# Designing a minibinder against a pentapeptide repeat-containing protein

The target is a pentapeptide repeat-containing protein from Burkholderiales.

Target sequence: MSSQLIILAHDMWRKGAGGAPAGLVGQADSFAYAGLDLDLAQFAGSAFAGTSFAATSFKQAGWSACQFTGCNFTQCDFSGISVTGCTFVNCSFSESQFNAARLSGSTFTGCTWTGLSFDGGSWSQVDVLDCRGHRVTASNLRGQQVNFTGSHFEELEFSNAVINS

Starting binder sequence: NKAKYESLKIRLDIVLSNFQKFQQEKDDDDDDDDDDEEKEMIEYALELYSDEYLKLSIQIVRVLEESQ

Structure prediction before any mutation:
């Protein structure tokens, strides 16, 4: 079963129409997705090249050891997501929220962040390298070993954030 | 409204492209070697994207009416 059908089966499962929860392990994906419920979805050791997700929910999902290259995430809900050991190269994130997200051991390189919120998040060993940001907000963000080398942000609004203390 | 219309148009293009792709896959999948689970998932995808197309079309019309 292709990565696309595995992902759609998860959406089907979430919506009570059968299907099965997705455990995407060691897969390669390059498809476009829209309007899916991918809450609780587990992506491990997988490579996404040119993949896009629009208007898709990833609440409480788990991404580990994945590589995203040239991917686009628009109007997504990443609330409570756990992202561990992942790399994002030349990806675009827009109009999305990462409330209560846990990011660890992960790198964003050359990415664009537009209209994002990171409220209540926890970041550990996160590199944000050569990224561009516009309208990025966070309240109560806690982070250690966070590196923003080469990144430029406009309309950045962090409140009660404790980063690299 | 222009940015909202363009965002909806991008989603609509994704949805239409996916519908056409799964329709082709369904047509190619008339071979008797395919399992029933895959056929059911293709049918689910076609219904999913058909419904999403309708929803987005309605939203686009509403955005265009708000531009008047």
């Amino acid at each position: 079963m292709s990565s696309q059908l595995i992902i759609l089966a998860h959406d089907m499962w979430r919506k009570g129409a059968g299907g099965a929860p997705a455990g995407l392990v060691g897969q390669a994906d390059s498809f476009a997705y829209a309007g899916l419920d991918l809450d609780l979805a587990q992506f491990a050791g997988s490579a996404f090249a040119g993949t896009s997700f629009a208007a898709t929910s990833f609440k409480q999902a788990g991404w580990s050891a994945c590589q995203f290259t040239g991917c686009n995430f628009t109007q997504c809900d990443f609330s409570g997501i756990s992202v561990t050991g992942c790399t994002f190269v030349n990806c675009s994130f827009s109009e999305s929220q990462f409330n209560a997200a846990r990011l660890s051991g992960s790198t964003f390189t050359g990415c664009t962040w537009t209209g994002l919120s990171f409220d209540g998040g926890s970041w550990s060993q996160v590199d944000v390298l050569d990224c561009r940001g516009h309208r990025v907000t966070a309240s109560n963000l806690r982070g250690q070993q966070v590196n923003f080398t080469g990144s430029h942000f406009e309309e950045l609004e962090f409140s009660n954030a404790v980063i690299n203390s | 409204n222009k940015a909202k219309y363009e965002s909806l148009k991008i989603r609509l293009d994704i949805v239409l492209s996916n519908f056409q792709k799964f329709q082709q896959e369904k047509d190619d999948d008339d071979d008797d070697d395919d399992d029933d689970e895959e056929k059911e998932m293709i049918e689910y995808a076609l219904e999913l994207y058909s419904d999403e197309y309708l929803k987005l079309s309605i939203q686009i019309v509403r955005v265009l009416e708000e531009s008047q």

All structures and shifts in binding described here are computed predictions, not measurements.

## Serine 7 to lysine, tyrosine 44 to leucine

The first parent is the starting binder, which the model cannot place reliably on the target, so its Ser7 (first helix) and Tyr44 (second helix) have no known partners. With lysine and leucine there, predicted binding moves downward. The variant, which gains a charge and loses an aromatic ring, has no reliable placement either.

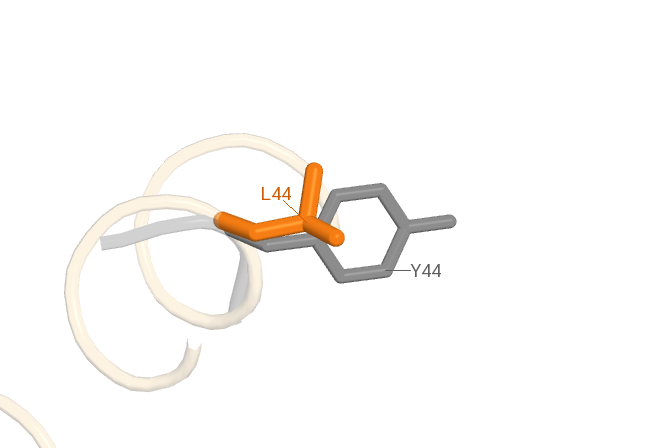
Tyrosine 44 to leucine, parent overlaid on the variant's pose, with the old side chain gray and the new orange; target residues, blue in close-ups, are too distant to appear. Dashes in these pictures mark polar contacts in a single prediction; some don't hold up in repeat predictions, and the text doesn't count them.

## Asparagine 1 to aspartate, arginine 11 to glutamine, aspartate 29 to asparagine

The binder's Asn1 and Asp29 lie in loops and Arg11 in the first helix, all without assignable contacts. The predicted call is that these changes do little to binding, and the parent stays. The loop changes cancel in charge and glutamine keeps position 11 polar, which may limit their effect.

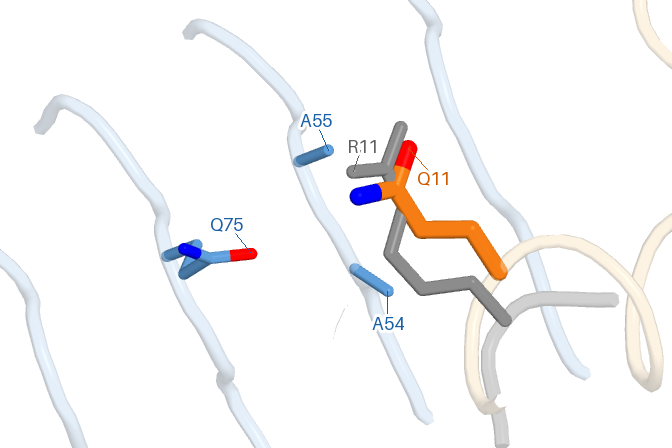
Arginine 11 to glutamine, with target Ala54, Ala55 and Gln75.

## Lysine 21 to asparagine, leucine 48 to glutamine, tyrosine 49 to glycine

This variant shortens the binder's Lys21 and removes two large hydrophobic groups from its second helix. Against the parent, it loses on predicted affinity. Its position on the target remains uncertain, but glycine tends to destabilize helices and may do so here.

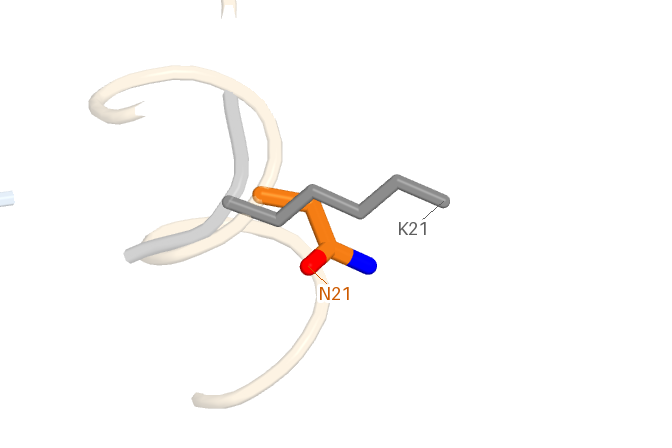
Lysine 21 to asparagine, parent overlaid on the variant's pose, with no target residue in range.

## Arginine 11 to lysine, tyrosine 49 to glutamine

Binder position 11 keeps its positive charge, while Tyr49 trades its ring for an amide. Swapped into the parent, the pair impairs modelled binding. Both replacements of Tyr49 accompany a loss, hinting that the ring is useful, though neither is tested alone.

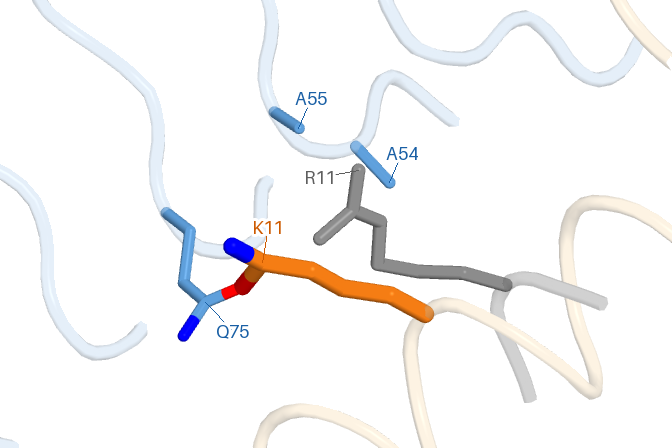
Arginine 11 to lysine, with target Ala54, Ala55 and Gln75.

## Asparagine 18 to phenylalanine, tyrosine 44 to methionine

The binder gains a ring at Asn18, in the first helix, and gives one up at Tyr44. Per the model, binding falls relative to the parent. No dependable contacts emerge to explain why.

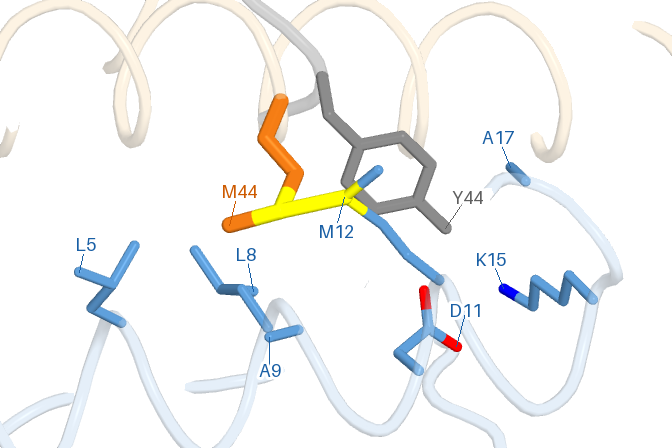
Tyrosine 44 to methionine, with target residues including Leu8, Asp11 and Met12.

## Lysine 21 to phenylalanine, tyrosine 44 to glutamate, leucine 48 to phenylalanine

Rings replace the binder's Lys21 and Leu48, and an acid replaces Tyr44. The prediction is reduced binding. Extra negative charge may be unwelcome in an already acidic stretch of the binder, although the complex is too uncertain to show this.

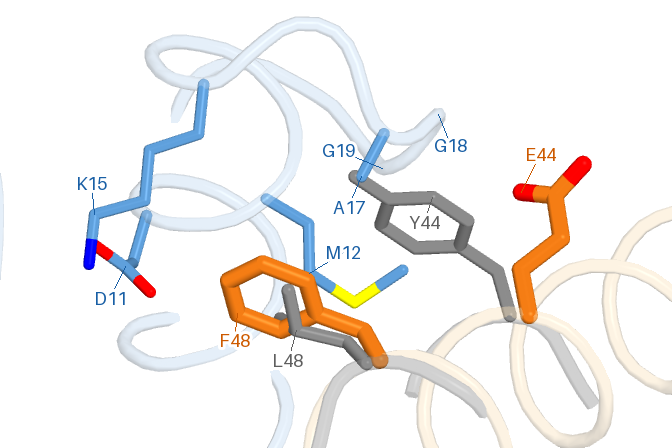
Tyrosine 44 to glutamate and leucine 48 to phenylalanine, parent overlaid on the variant's pose, with target residues including Asp11, Met12 and Lys15.

## Phenylalanine 22 to methionine, tyrosine 44 to phenylalanine

Both changes are conservative: the binder's Phe22 stays hydrophobic, and Tyr44 sheds only its hydroxyl. The variant trails the parent in computed affinity. With neither design firmly placed, the cost cannot be assigned to ring or hydroxyl.

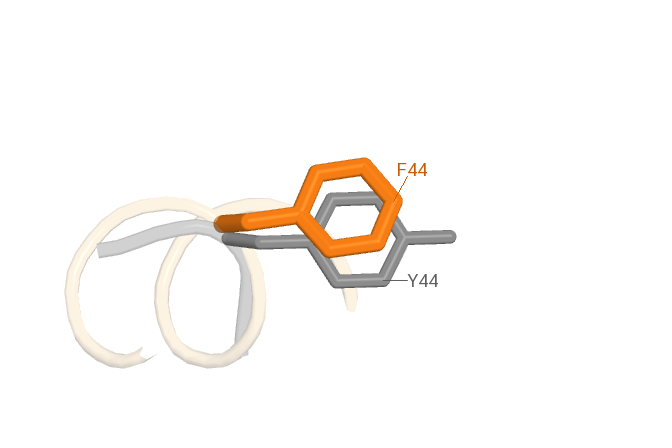
Tyrosine 44 to phenylalanine, parent overlaid on the variant's pose, with no target residue near enough to draw.

## Valine 15 to lysine, leucine 48 to isoleucine, glutamate 52 to lysine

Each of these two binder helices receives a lysine, and Leu48 becomes its beta-branched isomer. Together the changes weaken predicted binding. The interface is unresolved, but a charge in place of hydrophobic Val15 could disturb the binder's own packing.

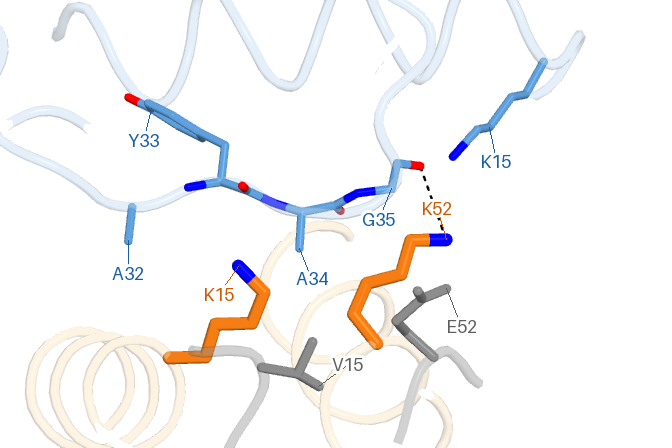
Valine 15 to lysine and glutamate 52 to lysine, with target Lys15 and Ala32 through Gly35.

## Asparagine 18 to leucine, tyrosine 44 to glutamate, alanine 45 to tryptophan

The binder's Asn18 becomes nonpolar, Tyr44 acidic and its neighbor Ala45 much bulkier. Modelled binding moves downward from the parent's. Glutamate at position 44 again accompanies a loss, but no trustworthy contacts identify the cause.

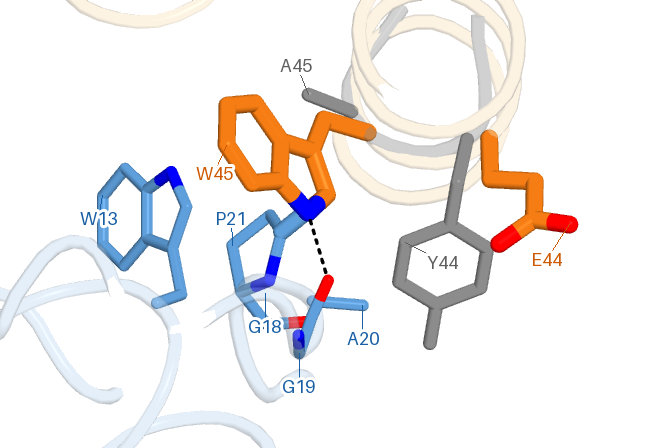
Alanine 45 to tryptophan and tyrosine 44 to glutamate, parent overlaid on the variant's pose, with target Trp13 and Gly18 through Pro21.

## Phenylalanine 22 to valine, glutamate 52 to phenylalanine

A ring leaves binder position 22 and another replaces the charge at position 52. The predicted call is weaker binding. Valine is smaller than phenylalanine and a modest helix former, which might contribute.

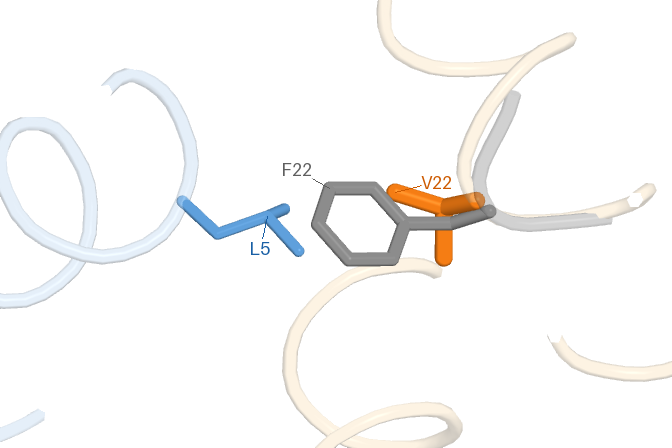
Phenylalanine 22 to valine, parent overlaid on the variant's pose, with target Leu5.

## Serine 7 to threonine, alanine 45 to isoleucine, glutamate 52 to leucine

All three changes add nonpolar surface to the binder's helices. Against the parent, the variant loses on expected affinity. It finds no definite site, suggesting that hydrophobicity alone is not enough.

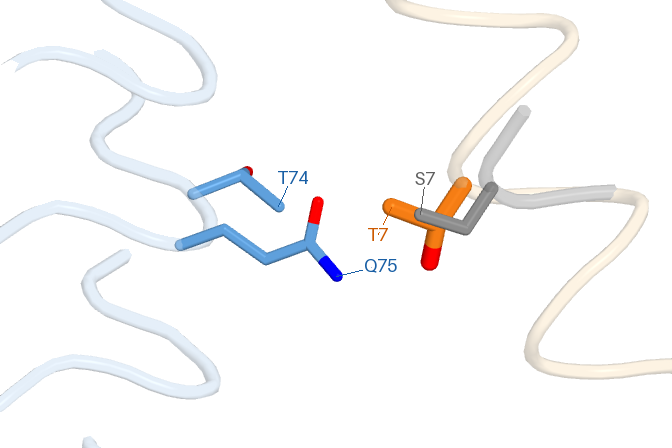
Serine 7 to threonine, with target Thr74 and Gln75.

## Tyrosine 44 to alanine, leucine 48 to glutamine

The binder's Tyr44 and Leu48 sit one turn apart on the same helical face. Making one small and the other polar impairs predicted binding. Losing a continuous hydrophobic patch is a plausible cause, unconfirmed by any contacts.

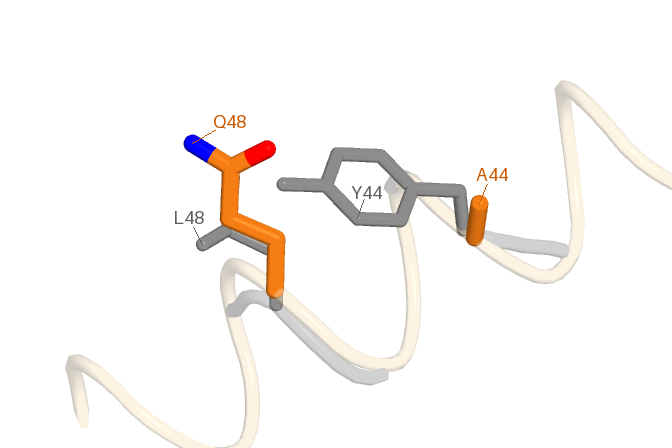
Tyrosine 44 to alanine and leucine 48 to glutamine, parent overlaid on the variant's pose, with no target residue in range.

## Lysine 21 to leucine, alanine 45 to valine, glutamate 52 to methionine

Two charged binder residues become hydrophobic, and Ala45 grows. Per the model, binding declines, with no settled complex to suggest why. The starting binder remains the parent.

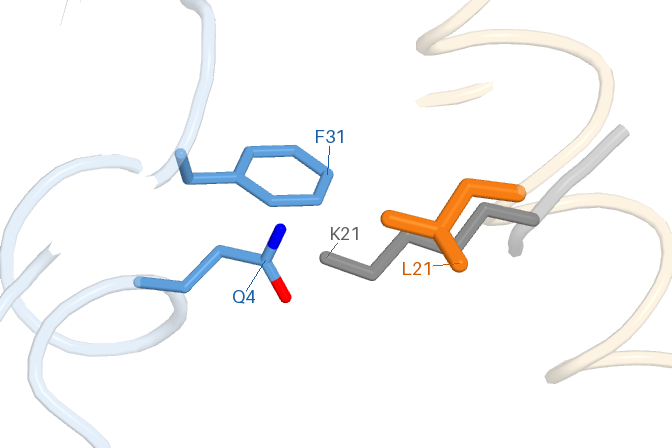
Lysine 21 to leucine, with target Gln4 and Phe31.

## Isoleucine 10 to asparagine, glutamate 38 to valine, methionine 41 to isoleucine

The binder's Ile10 lies in the first helix, and Glu38 and Met41 early in the second, none with established partners. The prediction is greatly enhanced binding, and all three changes pass into a new parent.

The binder now takes a well-defined position. Its Val38 rests against target Leu5, and its Ile41 against target Met1, Leu5 and Ala9, while its Asn10 only grazes target Ala54. Compact, branched hydrocarbons probably suit this nonpolar patch better than a charged glutamate and a flexible methionine, though no single change can be credited.

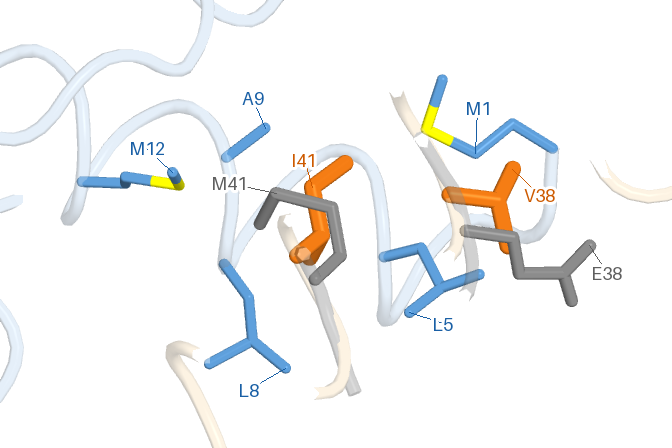
Methionine 41 to isoleucine and glutamate 38 to valine, with target Met1, Leu5, Leu8, Ala9 and Met12.

## Valine 38 to methionine, tyrosine 44 to valine

In the new parent, Val38 touches target Leu5. Binder Tyr44 hydrogen-bonds to target Asp11 and lies against that residue, Met12 and Ala17. The variant loses heavily on predicted affinity, and its placement becomes uncertain. Valine has neither tyrosine's reach nor its hydroxyl, a likely cost, and methionine may also fit less snugly at position 38.

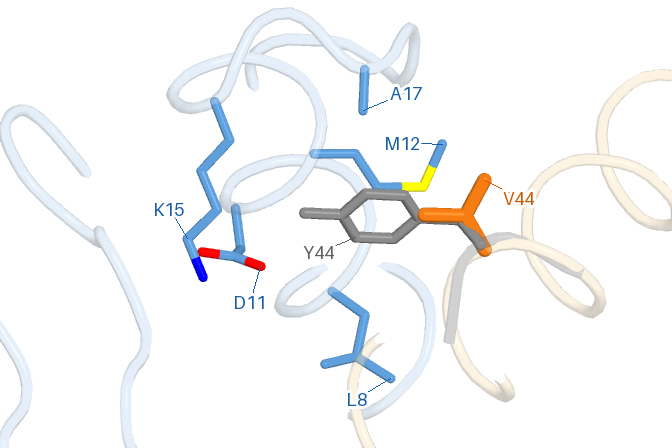
Tyrosine 44 to valine, with target Leu8, Asp11, Met12, Lys15 and Ala17.

## Arginine 11 to leucine, asparagine 18 to methionine, phenylalanine 22 to histidine

Along the binder's first helix, Arg11 leans on target Ala55, Asn18 hydrogen-bonds to the backbone of target Ala32, and Phe22 covers target Gln4, Leu5 and Leu8. Swapped into the parent, the changes severely impair modelled binding. No reliable arrangement survives. Methionine cannot reproduce the amide's hydrogen bond, and histidine is a more polar partner for two leucines, so either could contribute, as could the loss of arginine.

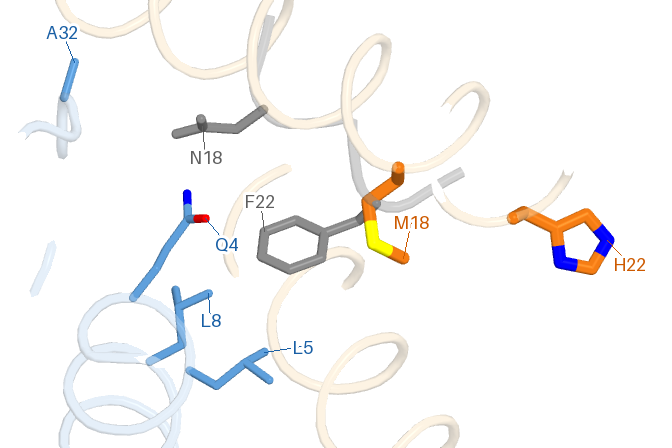
Phenylalanine 22 to histidine and asparagine 18 to methionine, variant overlaid on the parent's pose, with target Gln4, Leu5, Leu8 and Ala32.

## Isoleucine 14 to alanine, asparagine 18 to lysine, phenylalanine 22 to leucine

Binder Ile14 sits on the target strand formed by Ala32, Tyr33 and Ala34. The binder's Asn18 bonds to that strand, and its Phe22 meets the target helix. Predicted binding drops far below the parent's, and the binder again lacks a definite position. Smaller side chains at 14 and 22 probably leave gaps, while lysine may be too long to preserve the backbone bond.

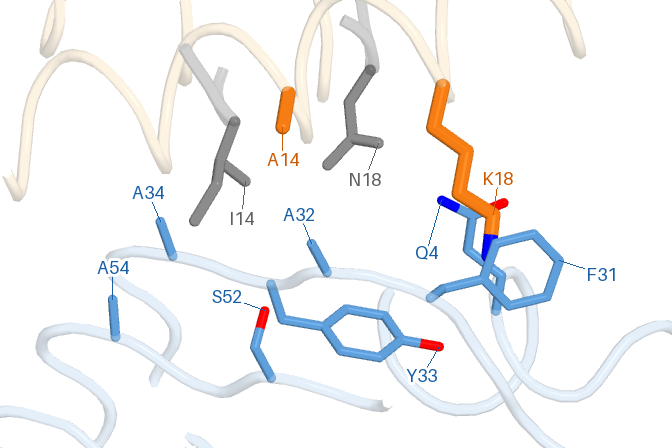
Isoleucine 14 to alanine and asparagine 18 to lysine, variant overlaid on the parent's pose, with target residues including Phe31 through Ala34.

## Lysine 21 to glutamine, glutamate 52 to glutamine

Binder Lys21 only brushes target Gln4 and Phe31, and binder Glu52 has no lasting contact with the target. The predicted call is enhanced binding, and this variant becomes the parent.

Its Gln21 hydrogen-bonds to target Gln4, and its Gln52 to the backbone of target Ala34 and Gly35. An amide can both donate and accept hydrogen bonds and is easier to withdraw from water than a charged group. That may explain the gain, though the share of each change is unknown.

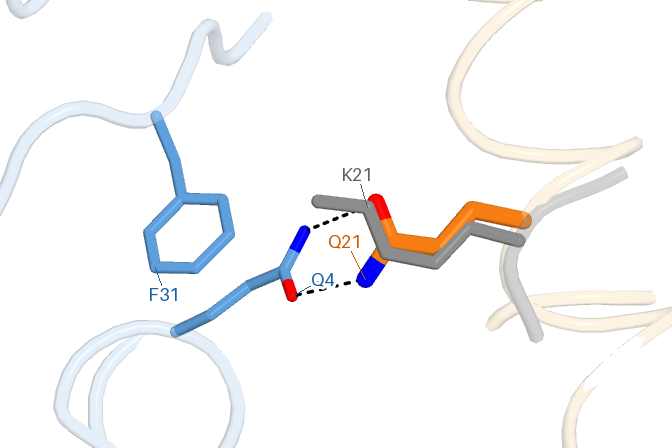
Lysine 21 to glutamine, with target Gln4 and Phe31.

## Phenylalanine 22 to tyrosine, leucine 48 to alanine

Binder Phe22 presses against target Gln4, Leu5 and Leu8, whereas binder Leu48 makes only glancing contact with target Leu8, Asp11, Lys15 and Leu36. Against the parent, the variant loses by a wide margin on computed affinity.

Binder Tyr22 gains a hydrogen bond to target Gln4 and keeps its packing there and on Leu8, but loses Leu5. The binder's Ala48 makes no steady contact, its Ala45 now meets target Leu8, and its Gln52 loses the bond to target Gly35. The interface appears to shift, perhaps because the hydroxyl displaces the ring or because leucine filled space that alanine cannot.

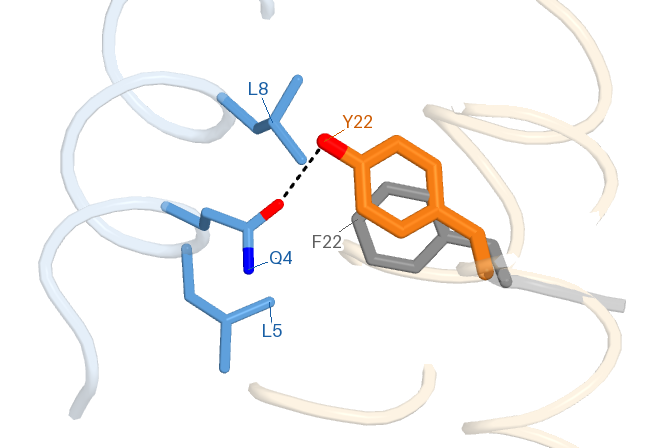
Phenylalanine 22 to tyrosine, with target Gln4, Leu5 and Leu8.

## The resulting design

The best design carries isoleucine 10 to asparagine, lysine 21 to glutamine, glutamate 38 to valine, methionine 41 to isoleucine and glutamate 52 to glutamine. It is predicted to bind far better than the starting binder, through a confidently modelled interface.

Final binder sequence: NKAKYESLKNRLDIVLSNFQQFQQEKDDDDDDDDDDEVKEIIEYALELYSDQYLKLSIQIVRVLEESQ

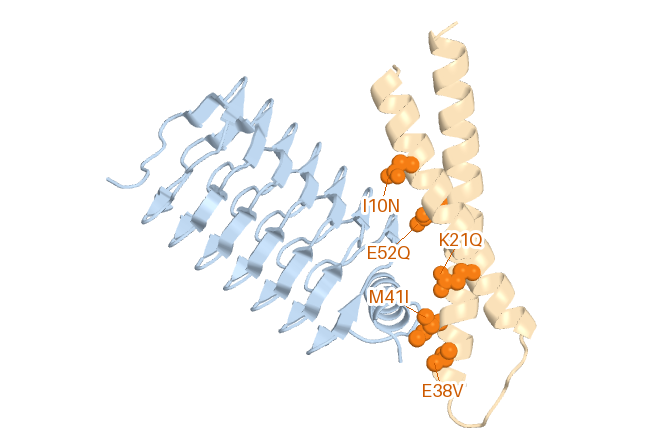
The final complex, with the target pale blue, the binder pale orange and side chains that differ from the start as orange spheres.

## What this target wants from a binder

The predictions favor hydrophobic cover for the target's N-terminal helix, around Leu5, Leu8, Ala9 and Met12. The binder supplies it with branched Val38 and Ile41 and aromatic Phe22 and Tyr49. Its Tyr44 joins its Glu40 against target Met12 and also hydrogen-bonds to target Asp11.

On the target's strands and loops, the modelled interface uses hydrophobic bulk at binder position 14, with binder Arg11 against target Ala55 and binder Ser7 bonded to target Gln75. Neutral amides are the favored polar partners: binder Asn18 and Gln52 for the target backbone at Ala32, Ala34 and Gly35, and binder Gln21 for target Gln4.

Because changes always come in groups, each positional preference is an inference. Still, every variant that replaces the binder's Asn18, Phe22, Tyr44, Leu48 or Tyr49 is predicted to bind worse. The predictions argue against shrinking these side chains, even the lightly engaged Leu48, and against trading established hydrophobic packing for an extra hydrogen bond.